# Reading a nanobody interface on RNA pyrophosphohydrolase

A loop proline, flanked by a tyrosine and a glutamate, is the landmark of this site on RNA pyrophosphohydrolase from Campylobacterota. Neighboring strands and the target's C-terminal tail also contribute to the surface. Every structure and binding change below is a computer prediction, not an experimental observation.

Target: MKNLGKSKEKRYRPNVAAIILSSKYPEKVEFFIASRSDIKDAWQFPQGGIDEGETPRQALFRELKEEIGTDEVEIVAEFPEWVSYDFPEVIAKKMYPFDGQRQKYFLVRLKPGARINLETEEPEFQHYTFVPYKKIFDYITYFKRPVYKRVLNYFRKKGYL

Starting nanobody (VHH): DVQLVESGGGLVQPGGSLRLSCAASGFTVGPRYMGWFRQAPGKEREFIGSILIVNNQTFYAVSEKGRFTISRDNSKNTLYLQMNSLRPEDTAVYYCAAFVVLTDGEITYWGQGTLVTVSS

Modelled complex:
């Protein structure tokens, strides 16, 4: 007898995401955002999969080095929960077998003197900028906005931002 | 009426130590973070370091690495700056600042400063 309920379980890619504040934090609150190389006008926070055997913090530092060329950050706070979101159908086809991502969010600050370099071994981003809070959503891809709003609102409410 | 009052400044010999205090009062909305700054004669105001109120995490200017320590006594609403191994170039007026984040902006409150003179 088949158990049809078990075949409906969504698969979420375990992932870390970094909300990167400039080295002028806390005096200035500016957020790193970067445009994807593979999708025109798609801006996001850095993110990447968690490898087997890694903790979320280990994955954070590895992904930052791989994606923006530096891991010279200080962790300011962690979002207390894993945050899941489903891909839109078009994106889900590209991300097979995953139906979405399960993300651990870190709020981090660039150390003074850290150098961002997007020309990494396998470049993920082509441009970056630092923006104030209210400009973030002028850039961000629509399906990521609810998650970003939830996480950013939490950090604002707690007094980090 | 928010007030920040610095104290603990004075004359100290090179190699000496001082602890500055900043008594804070009058907040309707508490600060998100507080900081220490200094200004030497003829120079721009210089950031020393800051402390987040939510978790007491501290951030320091690179130039102050290892000599200065920021702390708080939450029960007295007082911010401290412990300065060790003082040098003549640390001579300045030292300012406390509090940063209050509002819905549509922020307000910075400044103390009037306390003079630190490092000289033999």
């Amino acid at each position: 007898m088949k158990n049809l309920g078990k075949s409906k379980e969504k698969r979420y890619r375990p992932n870390v995401a970094a909300i990167i504040l400039s080295s002028k934090y806390p005096e200035k609150v500016e957020f790193f955002i970067a445009s994807r190389s593979d999708i025109k006008d798609a801006w996001q926070f850095p993110q990447g999969g968690i490898d087997e055997g890694e903790t979320p913090r280990q994955a954070l530092f590895r992904e930052l080095k791989e994606e923006i060329g530096t891991d010279e950050v200080e962790i300011v706070a962690e979002f207390p929960e894993w945050v899941s979101y489903d891909f839109p159908e078009v994106i889900a086809k590209k991300m097979y077998p995953f139906d979405g991502q399960r993300q651990k969010y870190f709020l981090v600050r660039l150390k003074p003197g850290a150098r961002i370099n997007l020309e990494t071994e396998e470049p993920e981003f082509q441009h970056y900028t630092f923006v104030p809070y209210k400009k973030i959503f002028d850039y961000i891809t629509y399906f990521k906005r609810p998650v970003y709003k939830r996480v950013l609102n939490y950090f604002r409410k707690k007094g980090y931002l | 009426d928010v007030q920040l009052v610095e104290s603990g400044g004075g004359l100290v010999q090179p190699g000496g130590s001082l602890r500055l205090s900043c008594a804070a009062s009058g907040f309707t909305v508490g600060p998100r973070y507080m900081g220490w700054f200094r200004q030497a004669p003829g120079k721009e105001r210089e950031f020393i370091g800051s402390i987040l109120i939510v978790n007491n995490q501290t951030f320091y200017a690179v130039s102050e690495k290892g000599r200065f320590t920021i702390s708080r006594d939450n029960s007295k609403n007082t911010l401290y700056l412990q300065m060790n191994s003082l040098r003549p170039e640390d001579t300045a007026v030292y300012y406390c600042a509090a940063f209050v984040v509002l819905t549509d902006g922020e307000i910075t409150y400044w103390g009037q400063g306390t003079l630190v003179t490092v000289s033999s």

Numbering runs sequentially along each chain, without an antibody scheme. Initially, binder Y33, S50 and F59 meet that proline, P26, while binder L52 and F47 rest against its neighbors Y25 and E27, respectively. Each round mutates the incumbent, the best design so far, and is compared with it.

## CDR1 and CDR2 around the loop and tail

Round 1 is R32→M in CDR1, and this variant is predicted to bind better. The arginine touches target G159 and hydrogen-bonds to the backbone of R156, whereas methionine lies against target Y25, Y160 and L161. Covering these largely nonpolar side chains apparently outweighs losing both that bond and the one from binder Y33 to the P26 backbone. M32 carries forward.

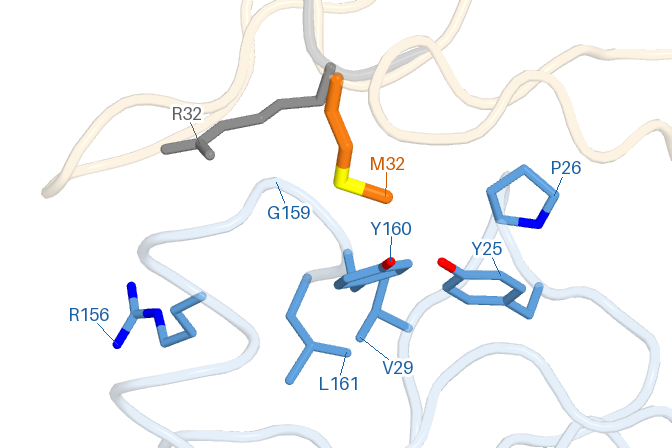
R32→M, with the old side chain gray, the new one orange, and target residues including Y25, R156, Y160 and L161 blue. Only one of the repeated predictions is pictured each time, with dashes for its possible hydrogen bonds; the text follows the consensus of the predictions, so the two can differ.

For round 2, consider M32→E, L52→D and F59→H, which together are expected to worsen binding sharply. All three original side chains contact target Y25, and the variant has no reliable placement. Carboxylates are costly to strip of water against nonpolar surfaces, a plausible cause, though the mutations cannot be separated.

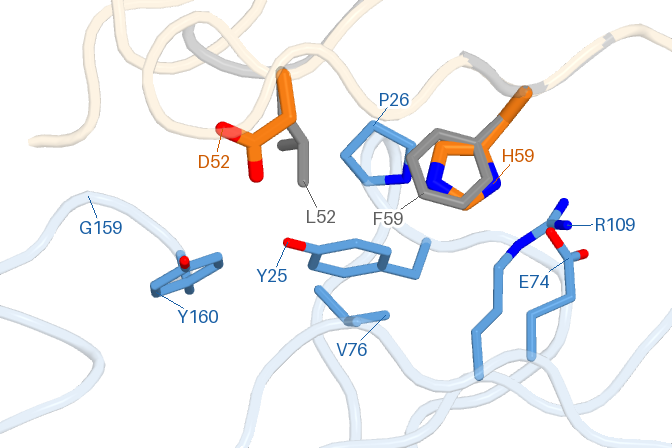
F59→H and L52→D, overlaid on the earlier pose near target Y25, P26 and R109.

In round 3, the Y33→L variant's affinity is estimated to be far below the incumbent's. The CDR1 tyrosine lies against target P26 and E27, and with leucine no dependable pose emerges. Aromatic faces pair well with proline rings, so hydrophobicity alone is probably insufficient here.

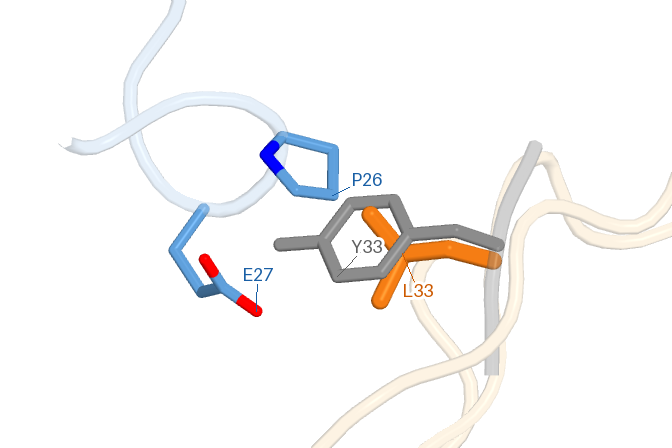
Y33→L beside target P26 and E27.

Round 4 combines L52→F, Q57→W and F59→L in CDR2, and the modelled interface binds far worse. In the incumbent, L52 and F59 share target Y25 and P26, while Q57 hydrogen-bonds to the target's I75 backbone. The variant's position is uncertain, but redistributing so much bulk may spoil the fit.

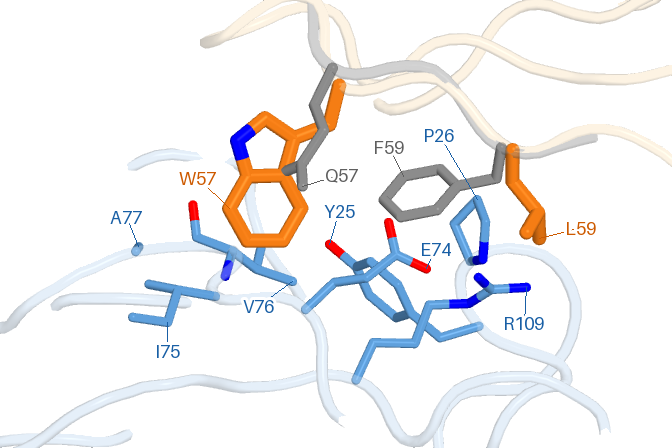
F59→L and Q57→W, superimposed on the earlier pose by target Y25, P26, I75 and R109.

Round 5 brings S50→D, L52→D and N55→S, which are predicted to weaken binding greatly. Originally, binder S50 grazes target P26, L52 covers Y25 and P26, and N55 bonds to the V76 backbone. No convincing complex forms afterward, perhaps because two new acids face a nonpolar patch close to target E27.

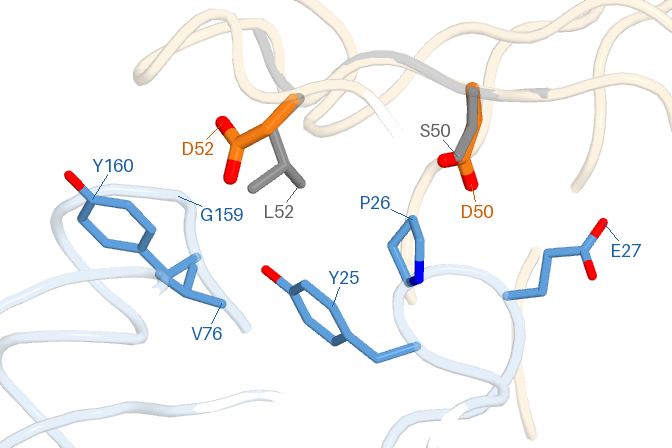
L52→D and S50→D, laid over the earlier pose near target Y25, P26 and E27.

In round 6, M32→F gives an estimated affinity close to the incumbent's. The ring keeps methionine's partners and adds target P26, V29 and G159, and binder V54 also reaches G159. The broader contact brings no clear predicted gain, for reasons the structure leaves open. M32 stays.

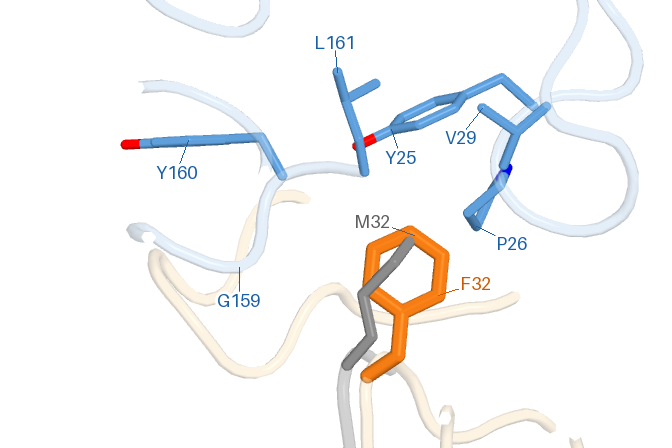
M32→F among target Y25, P26, V29, G159, Y160 and L161.

## The strand edge and the adjoining loop

With round 7's F59→Q, the interface is computed to bind far worse. This CDR2 phenylalanine spans target Y25 and P26 in the loop and R109 on a strand, and the glutamine variant cannot be placed with confidence. A flexible polar amide seems a poor substitute for a flat ring joining those surfaces.

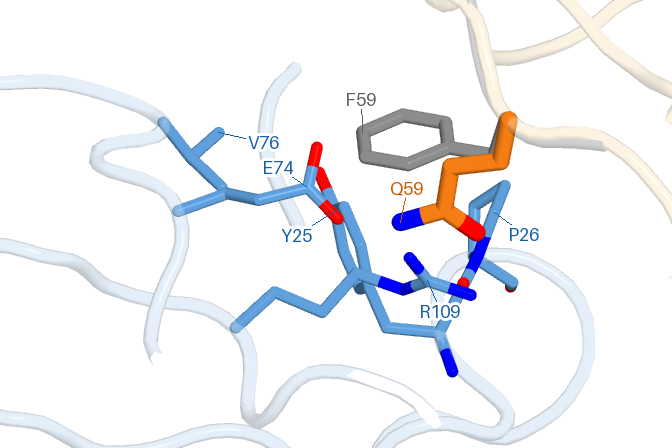
F59→Q, overlaid on the earlier pose beside target Y25, P26 and R109.

For round 8, take M32→R, Y33→W and Q57→L, which are expected to leave binding about unchanged. R32 contacts target G159 and L161, bonding to the latter's backbone, but lacks methionine's contacts with Y25 and Y160. W33 keeps the packing on P26 and E27 and adds a hydrogen bond to the P26 backbone. L57 trades the I75 bond for contact with target V76, and binder S50 gains a bond to E27. Given round 1, the other mutations may be offsetting a cost from arginine. None is kept.

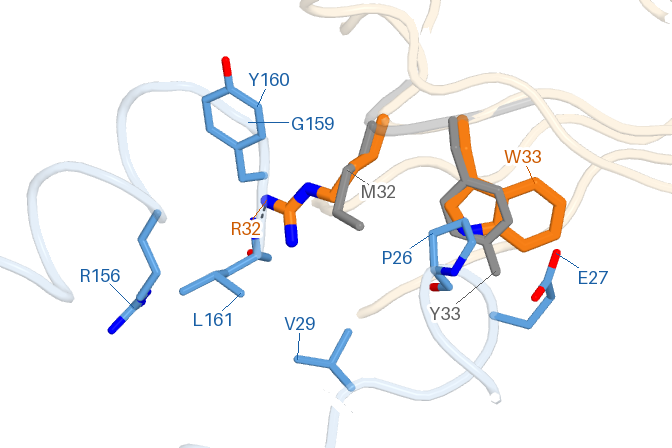
M32→R and Y33→W with target P26, E27, G159 and L161.

Round 9 tries Y33→F, V54→I and Q57→M, and estimated affinity stays near the incumbent's. F33 still covers target P26 and E27, suggesting that the ring matters more than the hydroxyl, and I54 touches Y160 as valine does. M57 gives up the backbone bond and lies along target E74, I75 and V76. Binder S50 also bonds to E27 and L52 reaches Y160, but the incumbent stands.

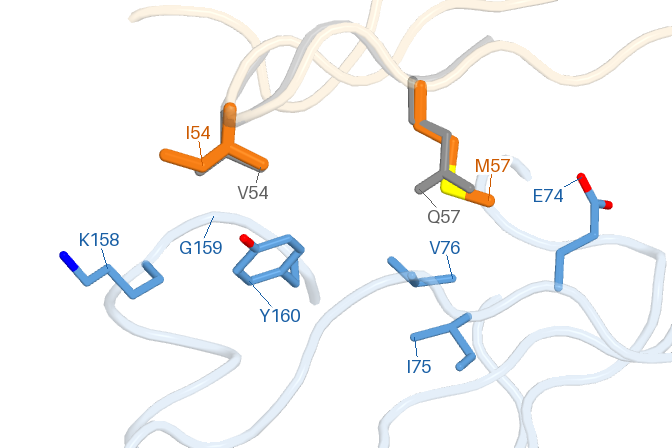
Q57→M and V54→I near target E74, I75, V76 and Y160.

## The CDR2 face

For round 10's L52→I variant, the interface is predicted to bind worse. Both isomers touch target Y25 and P26, so the contacts alone do not explain the loss. Isoleucine branches closer to the backbone and may sit less comfortably in the same space.

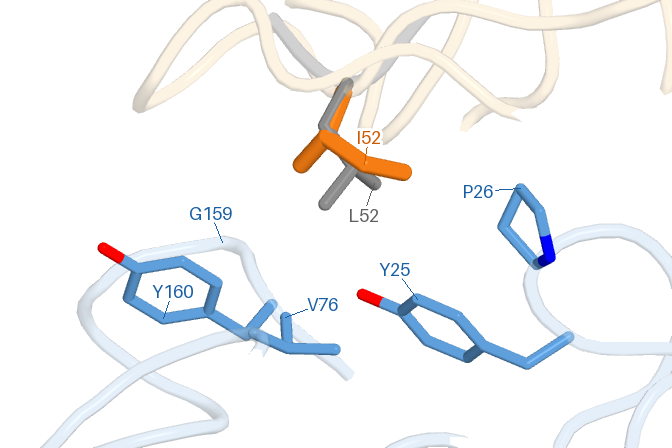
L52→I against target Y25 and P26.

In round 11, consider S50→K, L52→Y and V54→N, which worsen modelled binding severely. The incumbent's residues sit by target P26, Y25 and Y160, while the variant has no trustworthy pose. Larger side chains at 50 and 52 could crowd the loop, and asparagine puts a polar group where valine meets Y160.

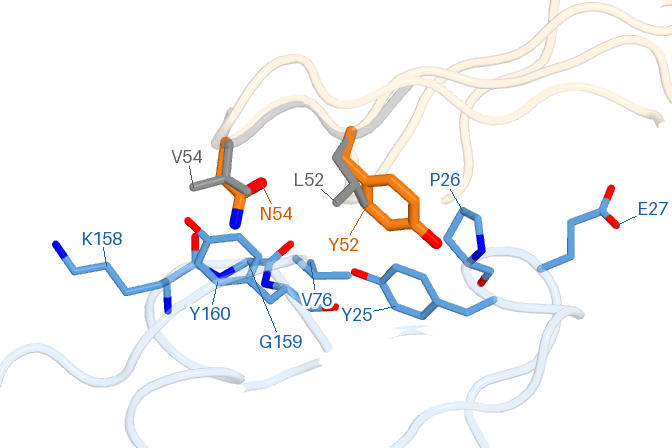
L52→Y and V54→N, superimposed on the earlier pose by target Y25, P26 and Y160.

Round 12's variant, Y33→I, N55→L and F59→E, has an estimated affinity far below the incumbent's. It removes both rings from target P26, along with the amide that bonds to the V76 backbone, and its placement is unresolved. Rounds 3 and 7 suggest either ring loss could suffice, so little can be concluded about L55.

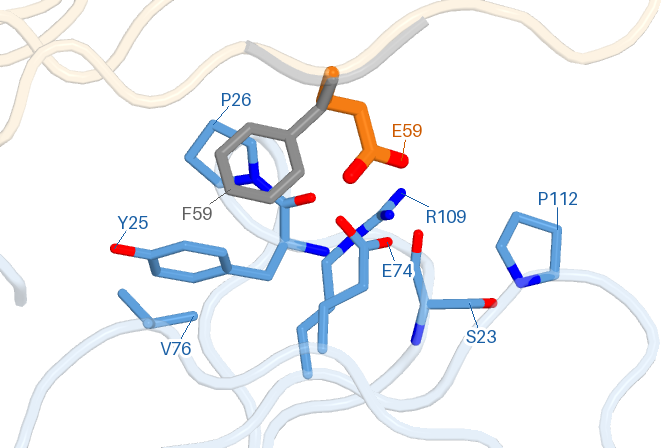
F59→E, laid over the earlier pose near target Y25, P26, E74 and R109.

With S50→N, V54→E and F59→L in round 13, the interface is again computed to bind far worse. No reliable pose shows what replaces the old contacts with target Y25, P26, R109 and Y160. Losing the F59 ring is a likely contributor, although a charge at 54 or extra bulk at 50 may add to it.

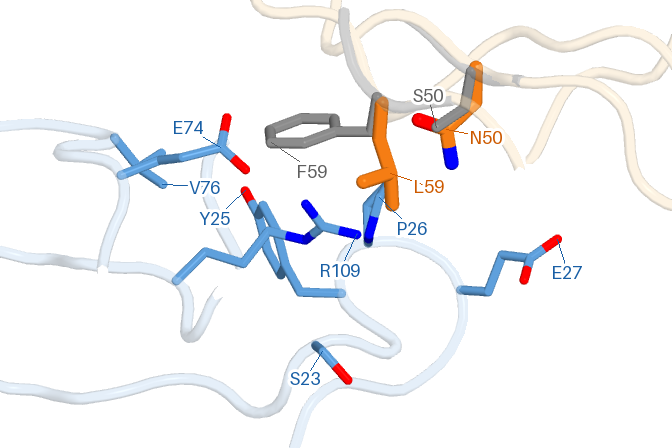
F59→L and S50→N, overlaid on the earlier pose beside target Y25, P26, E27 and R109.

## The loop backbone and the rim

Round 14 brings F99→K in CDR3, which is expected to improve binding. The phenylalanine has no consistent target contact, whereas lysine hydrogen-bonds to the backbone of target P26. Its positive charge may also suit nearby E27. Binder M32 loses contact with target Y160, but K99 joins the incumbent.

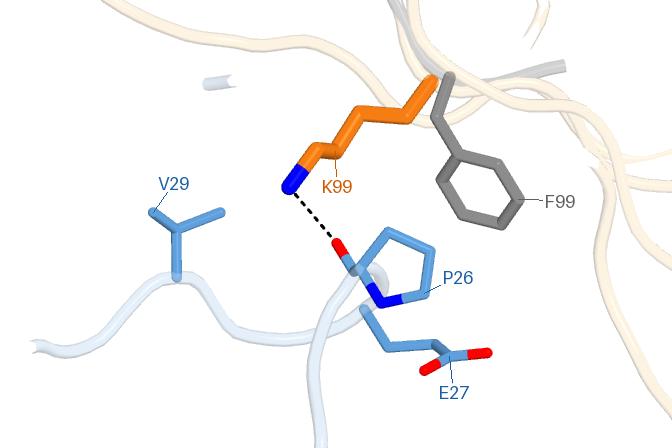
F99→K near target P26, E27 and V29.

In round 15, the G30→S, Y33→W and N55→D variant's affinity is estimated to be higher than the incumbent's. Position 30 in CDR1 makes no lasting target contact either way. W33 retains tyrosine's packing and adds a bond to the target's P26 backbone. N55 by now only brushes target V76 and Y160, whereas D55 both rests against Y160 and hydrogen-bonds to it. Binder Q57 shifts its backbone bond from target I75 to V76. The new bonds plausibly help, but no mutation can take sole credit, and all three are kept.

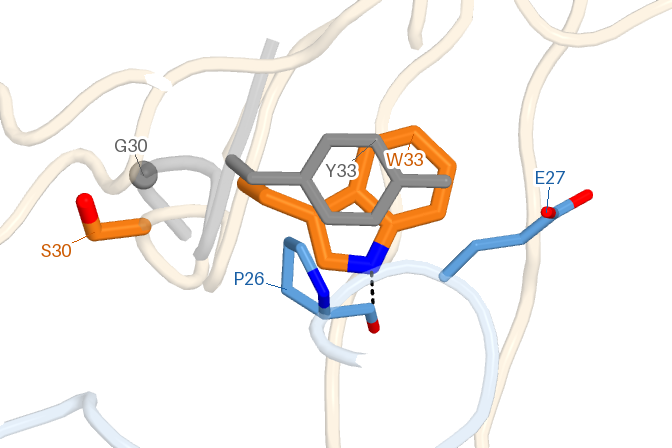
Y33→W and G30→S with target P26 and E27.

## The whole interface

The best design of the series carries G30→S, R32→M, Y33→W, N55→D and F99→K. It is predicted to bind far better than the start, with a confidently modelled interface.

Final nanobody: DVQLVESGGGLVQPGGSLRLSCAASGFTVSPMWMGWFRQAPGKEREFIGSILIVDNQTFYAVSEKGRFTISRDNSKNTLYLQMNSLRPEDTAVYYCAAKVVLTDGEITYWGQGTLVTVSS

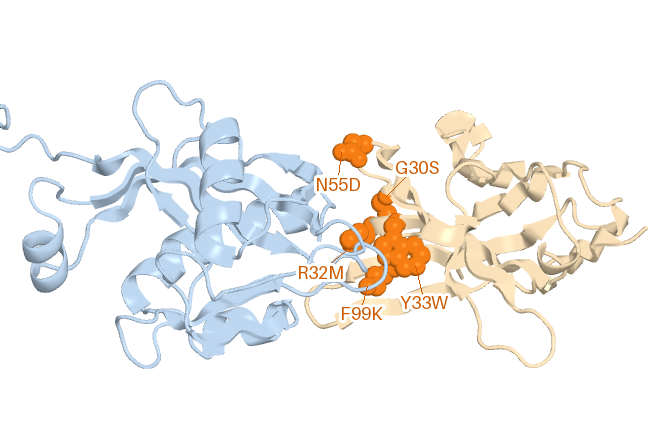
The final complex, with the target pale blue, the binder pale orange, and side chains that differ from the start as orange spheres.

In this complex, binder M32 touches target Y160 again, and K99 bonds to the backbone of E27 rather than P26. Framework residues F47 and V62 rest on target E27 and P112, respectively.

Above all, the predictions favor a close nonpolar fit around target Y25 and P26: an aromatic ring at binder position 33, phenylalanine at 59 and leucine at 52. Toward the target's tail, they favor methionine or phenylalanine at 32 and accommodate valine or isoleucine at 54. Around that core, they favor hydrogen bonding from lysine at 99 and, on evidence from combined mutations only, tryptophan at 33 and aspartate at 55. Position 57 appears more permissive.

They argue against removing the ring at 33 or 59, or reshaping L52 even modestly. Charged or larger residues at 50 and polar ones at 54 also look risky, though these appear only alongside other suspect mutations.